Nanobody variants against an HPF/RaiA family protein

The target is an HPF/RaiA family ribosome-associated protein from a Candidatus Woesearchaeota archaeon.

Target sequence: MDTIQYVGTDKLSADELTVAKAVCSSYYGKLEREVKKITQLIVHIKPQSKGGNRKRYQVIARLHTPRKIFESDVLEWDLSKAVHTALEDIKKEIQHRCHTDGNKC

Starting nanobody binder, numbered sequentially along the chain: QVQLQESGGGLVQPGGSLRLSCAASGSISSDDLLGWYRQAPGKQREPVAISASYGDADYAEPVKGRFTISRDNAQNKVYLQMNSLKPEDTAVYYCWLLDLDGYKSSWGQGTQVTVSS

Backbone model:
Amino acid sequence: MDTIQYVGTDKLSADELTVAKAVCSSYYGKLEREVKKITQLIVHIKPQSKGGNRKRYQVIARLHTPRKIFESDVLEWDLSKAVHTALEDIKKEIQHRCHTDGNKC
Amino acid sequence: QVQLQESGGGLVQPGGSLRLSCAASGSISSDDLLGWYRQAPGKQREPVAISASYGDADYAEPVKGRFTISRDNAQNKVYLQMNSLKPEDTAVYYCWLLDLDGYKSSWGQGTQVTVSS
């Protein structure tokens, strides 16, 4: 079973999804260095139609570890940017909470 | 600033093979994405193959099983092996790098691949 699970991908273009998954996979390596163990990363993509043919993307990322769940929620016009920002927010939260709590997450 | 330069394009008959190379000047982080896009006349640039730092490479559906991306971090190079080429593969192929920390793309100048009898 893949450690990274994507939800809400049925209505995305193949090109967008290809790049977004590659960004997510590469950022996963950065997250893996911040915690002792990742049990799952769930990336929920919610495209939102706006007037004119534009889409906005809400990305909710949830990183599960044995001790804690880290979550981010971002809204961007570009899917790959949304994924990147969501994972960067999770990394920042890990660094903040794991340094100040005295826990090694 | 990373600079990318492609080589290896050319004219090839259907069913033939080509190997594209891309050399990067400067340091490439192992976290960065390296890949290939292509642009056929009258079409938008589209991803072809992406080598991420974690997991398997990602391929566009039309090229799966025919194209293979590989990277040599020691030499700062990325390659695209293109087998069983079809006329539909005719395009300018661009090397692409995404600096993951800064979320910044770098592009090569492109190399023409033409598949024709």
């Amino acid at each position: 079973m893949d450690t990274i699970q994507y939800v809400g991908t049925d209505k995305l273009s193949a090109d967008e999804l290809t790049v977004a998954k590659a960004v997510c996979s590469s950022y996963y390596g950065k997250l893996e260095r911040e915690v002792k163990k990742i049990t799952q990363l769930i990336v929920h993509i919610k495209p939102q139609s706006k007037g004119g043919n534009r889409k906005r993307y809400q990305v909710i990322a949830r990183l599960h570890t044995p001790r804690k769940i880290f979550e981010s929620d971002v809204l961007e016009w570009d899917l790959s940017k949304a994924v990147h920002t969501a994972l960067e927010d999770i990394k920042k939260e890990i660094q903040h909470r794991c340094h100040t709590d005295g826990n090694k997450c | 600033q990373v600079q990318l330069q492609e080589s290896g394009g050319g004219l090839v008959q259907p069913g033939g093979s080509l190997r594209l190379s891309c050399a990067a000047s400067g340091s490439i982080s192992s976290d960065d994405l390296l890949g290939w896009y292509r642009q056929a006349p009258g079409k938008q640039r589209e991803p072809v193959a992406i080598s991420a730092s974690y997991g398997d490479a990602d391929y566009a559906e039309p090229v799966k099983g025919r194209f293979t991306i590989s990277r040599d971090n020691a030499q700062n190079k990325v390659y695209l092996q293109m087998n069983s080429l079809k006329p539909e593969d005719t395009a300018v192929y661009y090397c692409w790098l995404l600096d993951l920390d800064g979320y910044k793309s770098s592009w090569g100048q492109g190399t023409q691949v033409t598949v024709s009898s």

Every structure and outcome here reflects a computer's prediction of the interface, and none comes from a laboratory measurement.

Q: What happens with methionine in place of the binder's Leu33 and glutamine in place of its Tyr54?

A: Computed binding goes down sharply from the starting design, the current parent sequence. Leu33, in CDR1, rests against the target's helical Ala22, Val23 and Ser26, and Tyr54, in CDR2, meets the target's Tyr28. The variant cannot be placed reliably, so its contacts are unknown.

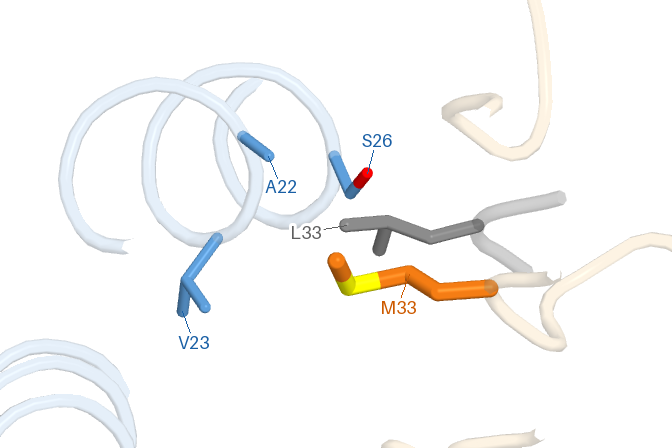
Methionine replaces Leu33 near the target's Ala22, Val23 and Ser26, with the old side chain gray, the new one orange and target residues blue. Only one of the repeated predictions is pictured each time, with dashes for its possible hydrogen bonds; a bond that most other predictions lack is treated as absent in the text.

Q: What about asparagine in place of the binder's Ser53 and serine in place of Leu100?

A: The modelled interaction gets much weaker, with no dependable binding position. Ser53, in CDR2, originally hydrogen-bonds with the target's Ser26. Leu100, in CDR3, bridges the target's Ser26, Tyr27, Lys30 and His84, a span that small, polar serine probably cannot fill.

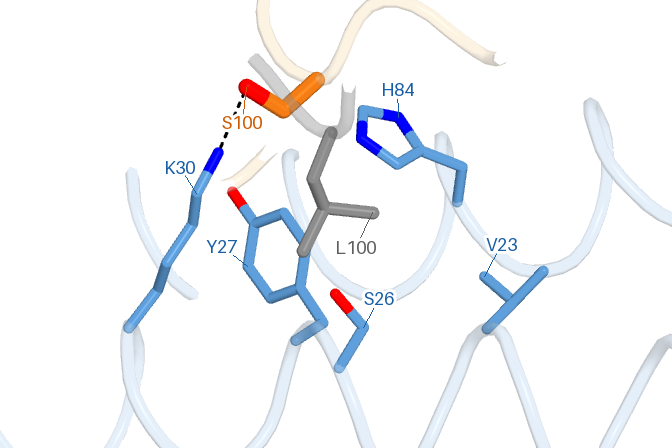
Serine replaces Leu100 near the target's Ser26, Tyr27, Lys30 and His84.

Q: How does the binder fare with valine in place of Ala52 and asparagine in place of Leu100?

A: The pair is predicted to be very harmful and leaves the complex uncertain. Ala52, in CDR2, lies against the target's Ser26, where valine may be crowded. Asparagine approaches leucine's size but brings a polar amide to a spot that may prefer hydrocarbon.

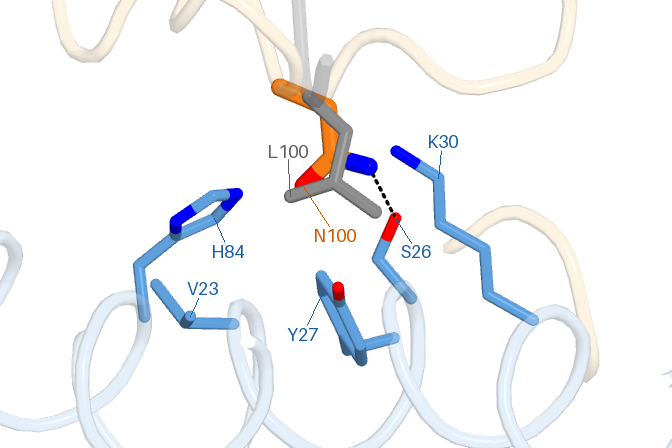
Asparagine replaces Leu100 near the target's Ser26, Tyr27, Lys30 and His84.

Q: Suppose the binder has valine in place of Leu100 and asparagine in place of Tyr103?

A: Computed binding falls steeply, and no trustworthy arrangement emerges. Tyr103, in CDR3, covers the target's Ser80, Lys81 and His84, with hydrogen bonds to Asp78 and the Lys81 backbone. Both substitutions shorten side chains around the target's His84, possibly leaving a gap.

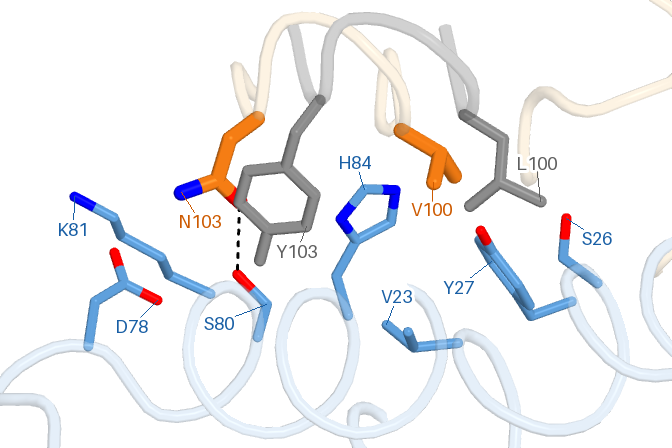
Valine replaces Leu100 and asparagine replaces Tyr103 near the target's Tyr27, Ser80, Lys81 and His84.

Q: What follows from isoleucine in place of the binder's Leu33 and glycine in place of Tyr103?

A: A far weaker modelled interaction follows, without a settled geometry. Isoleucine stays hydrophobic but branches closer to the backbone, which may alter the fit at the target's Ala22 and Val23. Glycine removes the whole side chain that covered the target's Lys81 and His84.

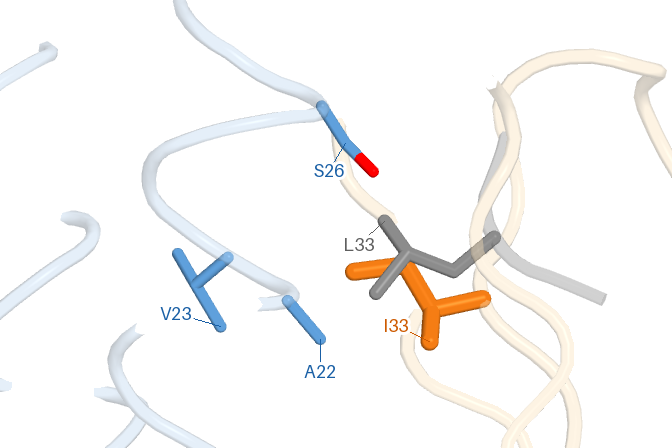
Isoleucine replaces Leu33 near the target's Ala22, Val23 and Ser26.

Q: And proline in place of the binder's Leu33, with asparagine in place of Tyr103?

A: Computed binding goes down. Pro33 keeps the target's Ala22 and Ser26 but loses Val23. Asn103 touches and hydrogen-bonds to the target's Ser80, giving up Asp78, Lys81 and His84. The binder's framework Tyr37 gains a hydrogen bond to the target's Asp15, but the new polar contacts apparently do not repay the lost coverage.

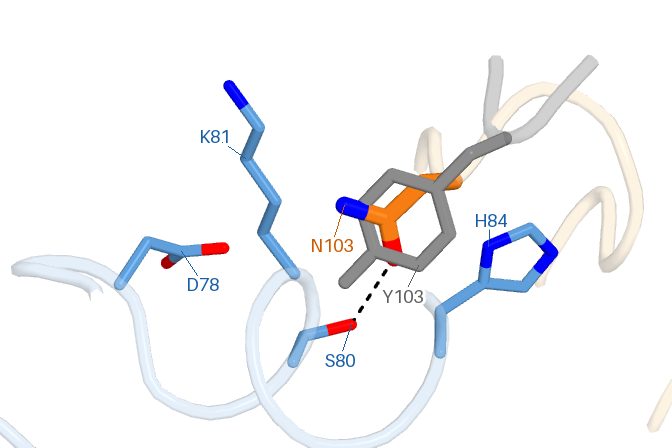
Asparagine replaces Tyr103 near the target's Asp78, Ser80, Lys81 and His84.

Q: What do histidine in place of the binder's Leu100 and leucine in place of Asp101 do?

A: They are predicted to do great harm, and the binder finds no clear seat. Asp101, in CDR3, forms a salt bridge with the target's Lys30 that uncharged leucine cannot make. Histidine's flat, polar ring may also fit poorly between the target's Tyr27 and His84.

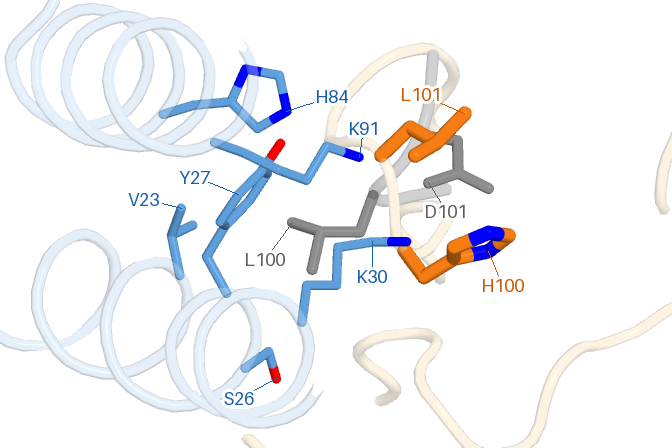
Histidine replaces Leu100 and leucine replaces Asp101, overlaid on the parent complex near the target's Tyr27, Lys30 and His84.

Q: What if the binder carries glutamine in place of Asp58 and threonine in place of Tyr103?

A: The modelled interaction weakens greatly. Gln58, in CDR2, adds the target's Lys21 to the existing Ala22 contact, but Thr103 retains only Lys81 and His84, without tyrosine's hydrogen bonds. The binder's Asp31 also loses its salt bridge to the target's Arg33, and Ser53 and Leu100 lose contacts with the target's Ser26, suggesting a wider loosening.

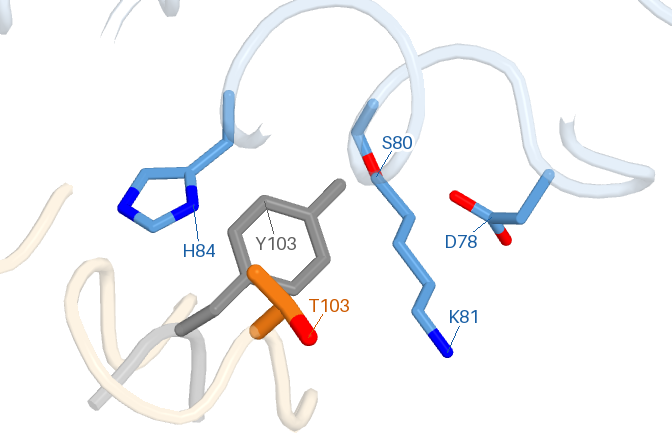
Threonine replaces Tyr103 near the target's Asp78, Ser80, Lys81 and His84.

Q: How do phenylalanine in place of the binder's Leu33 and threonine in place of Tyr54 turn out?

A: Computed binding drops a long way, and the variant's placement is unresolved. Phenylalanine may be too bulky against the target helix at Ala22 and Val23, while threonine offers less surface than the ring that met the target's Tyr28.

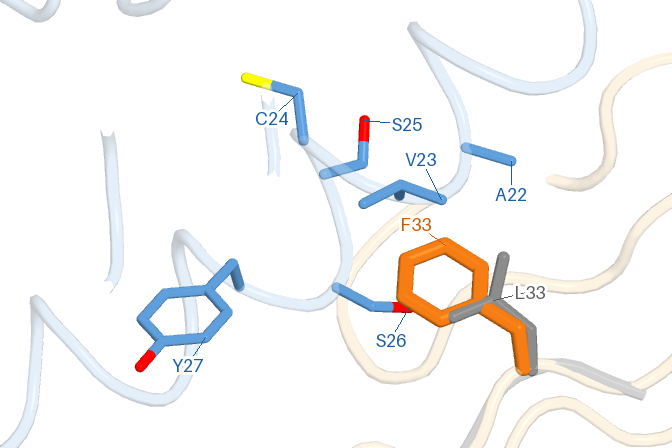
Phenylalanine replaces Leu33, overlaid on the parent complex near the target's Ala22, Val23 and Ser26.

Q: What comes of serine in place of the binder's Tyr54 and threonine in place of Tyr103?

A: Considerable harm is predicted, with no reliable structure. Both substitutions keep a hydroxyl but drop the ring, so they probably lack the reach that served the target's Tyr28 on one side and Asp78 on the other.

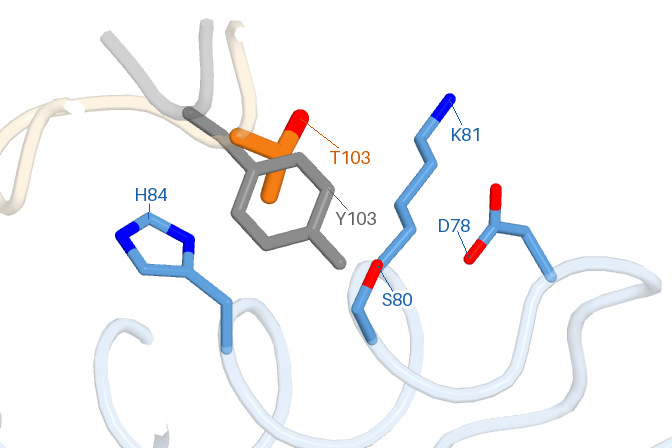
Threonine replaces Tyr103 near the target's Asp78, Ser80, Lys81 and His84.

Q: What about valine in place of the binder's Leu100 and asparagine in place of Asp101?

A: The modelled interaction gets much weaker, and the docking is uncertain. The changes look conservative, yet valine shortens the reach toward the target's Tyr27 and His84, and asparagine removes the charge paired with the target's Lys30. Either could be responsible.

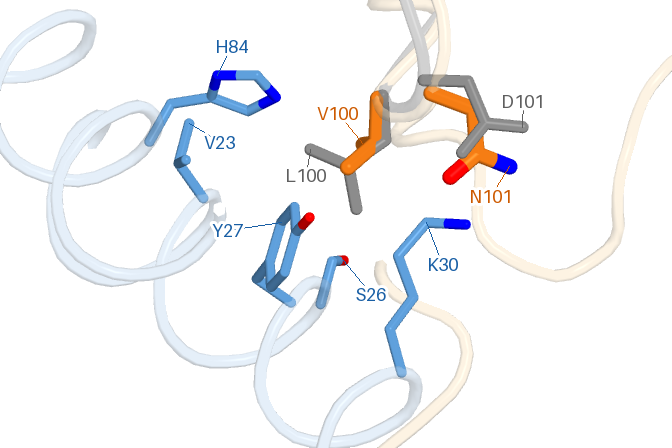
Valine replaces Leu100 and asparagine replaces Asp101, overlaid on the parent complex near the target's Tyr27, Lys30 and His84.

Q: What happens with tyrosine in place of the binder's Asp56 and phenylalanine in place of Tyr103?

A: Computed binding goes up, and this variant becomes the parent sequence. Asp56, in CDR2, has no steady partner, whereas Tyr56 lies along the target's Lys21, Ala22 and Ser25. Phe103 loses tyrosine's hydrogen bonds but still covers the target's Ser80, Lys81 and His84, suggesting that the ring matters more than the hydroxyl. The binder's Asp31 and Ser53 also gain hydrogen bonds to the target's Ser26. Neither substitution can be credited alone.

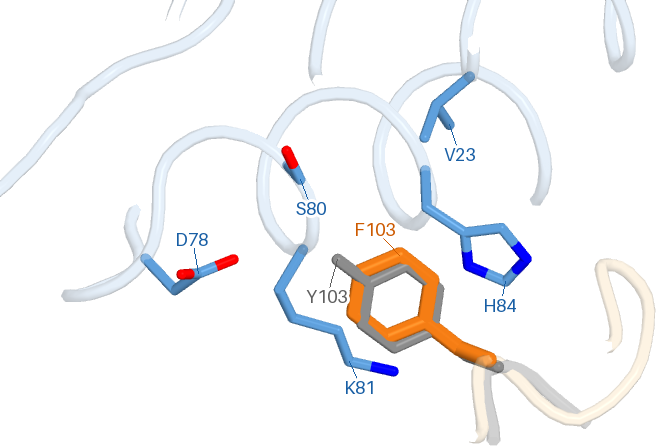
Phenylalanine replaces Tyr103 near the target's Asp78, Ser80, Lys81 and His84.

Q: How does the binder respond to aspartate in place of Tyr54 and tryptophan in place of Tyr56?

A: Its modelled interaction becomes far weaker than the new parent's. Tyr54 now rests on the target's Gly29, while Asp54 only grazes Ser25. Trp56 keeps tyrosine's partners and adds a hydrogen bond to the target's Ser25. However, the binder's Asp31 loses close contact with the target's Lys30 and its salt bridge to Arg33, so that end of the interface may be lifting away.

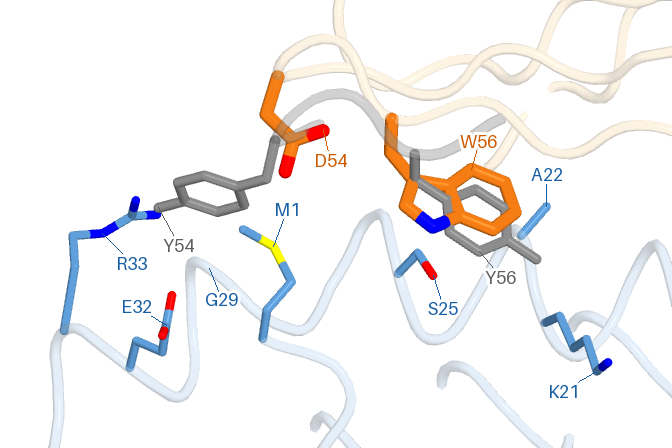
Aspartate replaces Tyr54 and tryptophan replaces Tyr56 near the target's Lys21, Ala22, Ser25 and Gly29.

Q: And asparagine in place of the binder's Ala52, with glutamine in place of Phe103?

A: This is predicted to be highly harmful, and no stable placement results. Ala52 brushes the target's Ala22 and Ser26, perhaps with little room to grow. Glutamine trades the flat ring over the target's Lys81 and His84 for a flexible, polar chain.

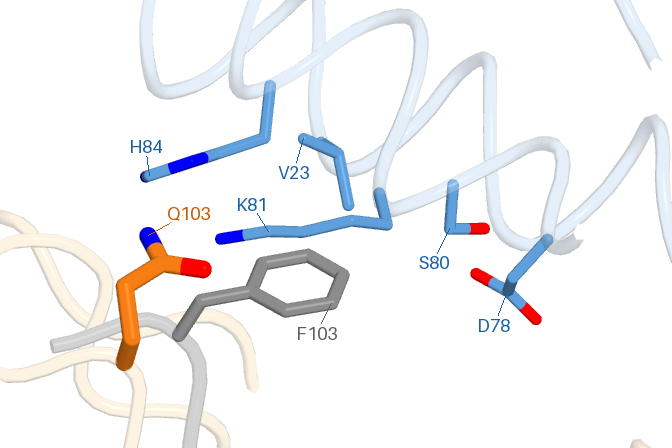
Glutamine replaces Phe103, overlaid on the parent complex near the target's Ser80, Lys81 and His84.

Q: What do glutamate in place of the binder's Asp31 and alanine in place of Leu33 bring?

A: They bring a large fall in computed binding. Glu31, in CDR1, preserves the salt bridges to the target's Lys30 and Arg33, though it no longer nestles against Lys30. Ala33 loses the target's Val23 and only skims Ala22 and Ser26. The binder's Pro47 and Ile50 also leave the target's Val19, so thinner hydrophobic contact is a plausible cause.

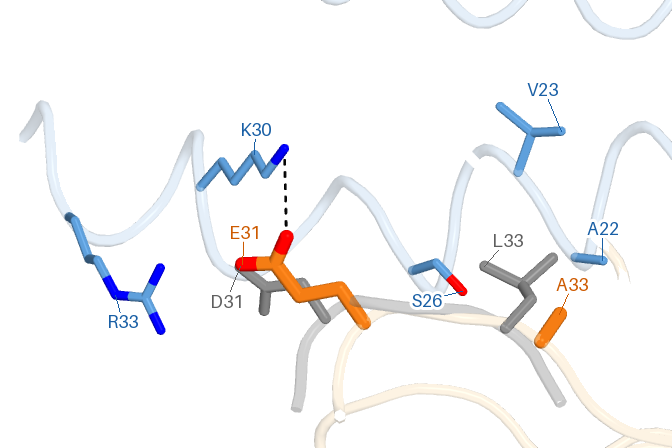
Glutamate replaces Asp31 and alanine replaces Leu33 near the target's Ala22, Val23, Lys30 and Arg33.

Q: Suppose the binder has alanine in place of Tyr54 and valine in place of Leu98?

A: The modelled interaction is much weaker, and its geometry is unclear. Alanine removes the ring over the target's Gly29. Leu98, in CDR3, only just reaches the target's Val23, and these modest contacts do not fully explain so large a loss.

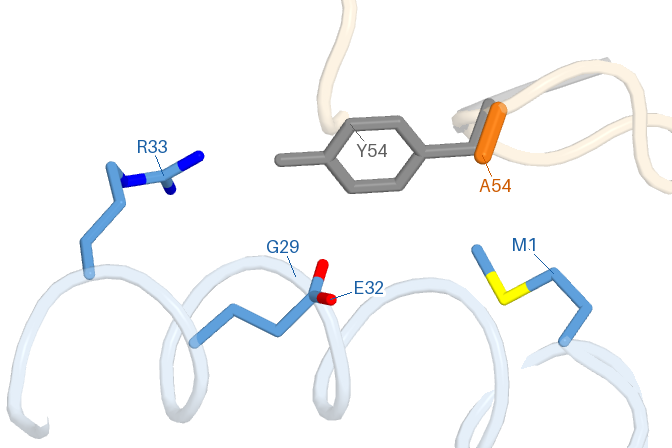
Alanine replaces Tyr54, overlaid on the parent complex near the target's Gly29, Glu32 and Arg33.

Q: What about tyrosine in place of the binder's Ala52 and methionine in place of Tyr56?

A: Computed binding goes down heavily, with no convincing complex. Tyrosine may crowd the target's Ala22 and Ser26, and flexible methionine may cover its Lys21 and Ser25 less well than a ring.

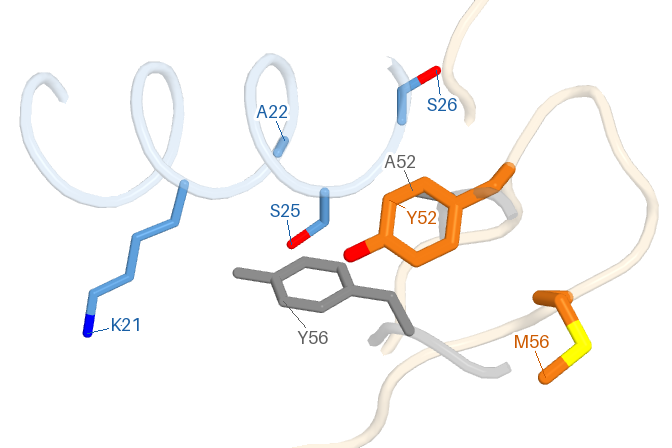
Tyrosine replaces Ala52 and methionine replaces Tyr56 near the target's Lys21, Ala22, Ser25 and Ser26.

Q: What results from leucine in place of the binder's Tyr54 and asparagine in place of Tyr56?

A: The prediction is one of severe harm, with the binding position left in doubt. CDR2 gives up the rings that lie over the target's Gly29 and along Lys21, Ala22 and Ser25, and the smaller replacements probably cover this helix poorly.

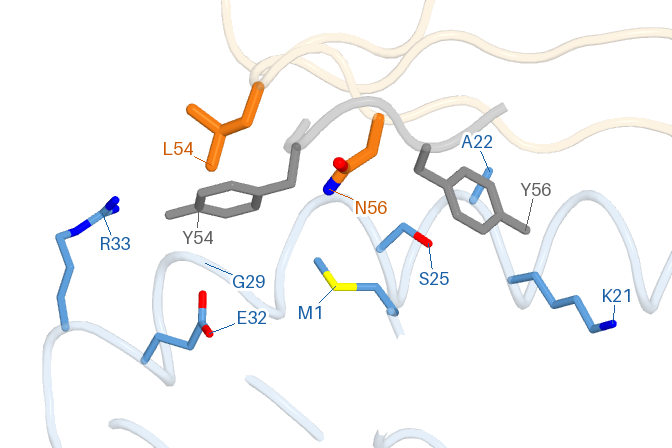
Leucine replaces Tyr54 and asparagine replaces Tyr56 near the target's Lys21, Ala22, Ser25 and Gly29.

Q: How does the binder fare with phenylalanine in place of Asp31 and histidine in place of Asp58?

A: The modelled interaction gets stronger, and both substitutions are carried forward. Phe31 gives up the salt bridges but keeps the backbone hydrogen bond to the target's Ser26 and lies across Gly29, Lys30 and Arg33. The long stems of lysine and arginine can suit an aromatic ring. Where Asp58 touches the target's Thr18, His58 meets Lys21 and Ala22 and hydrogen-bonds to Ser25, while the binder's Tyr56 leaves Ala22. Either substitution, or both, may supply the gain.

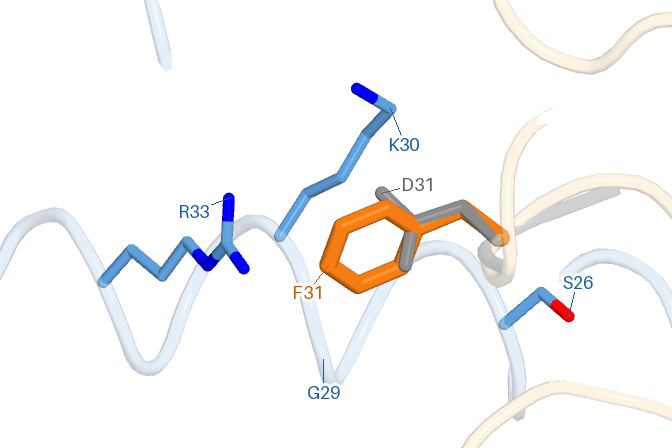
Phenylalanine replaces Asp31 near the target's Ser26, Gly29, Lys30 and Arg33.

This last variant is the best overall, with a confidently modelled interface and computed binding far above the starting design's. It carries the substitutions to Phe31, Tyr56, His58 and Phe103.

Final sequence: QVQLQESGGGLVQPGGSLRLSCAASGSISSFDLLGWYRQAPGKQREPVAISASYGYAHYAEPVKGRFTISRDNAQNKVYLQMNSLKPEDTAVYYCWLLDLDGFKSSWGQGTQVTVSS

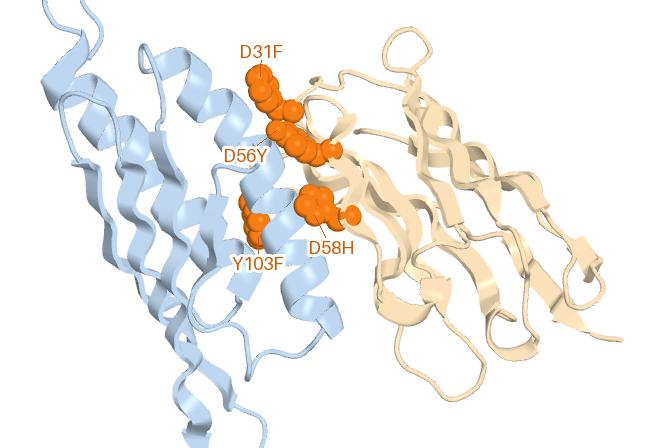
The whole final complex shows the target in pale blue and the binder in pale orange, with side chains that differ from the start as orange spheres.

Q: What does this target want from a binder?

A: The predictions favor broad hydrophobic and aromatic coverage of the target's helical surface from Val19 to Arg33 and from Ser80 to His84. In the binder, that means Leu33 against the target's Ala22 and Val23, Leu100 between its Tyr27 and His84, and a ring at position 103 over its Lys81, with no hydroxyl needed. Further rings at binder positions 31, 54, 56 and 58 line the target's Lys21 to Arg33 stretch, while Pro47 and Ile50 cover its Val19. The favored designs also keep the binder's Ala52 small, Ser53 hydrogen-bonded to the target's Ser26, and Asp101 paired with its Lys30.

The predictions disfavor shrinking or reshaping the binder's Leu33 and Leu100, enlarging Ala52, neutralizing Asp101, and removing the rings at 54, 56 or 103. Since every variant changes two residues, these preferences are inferred from pairs and are not established for any single position.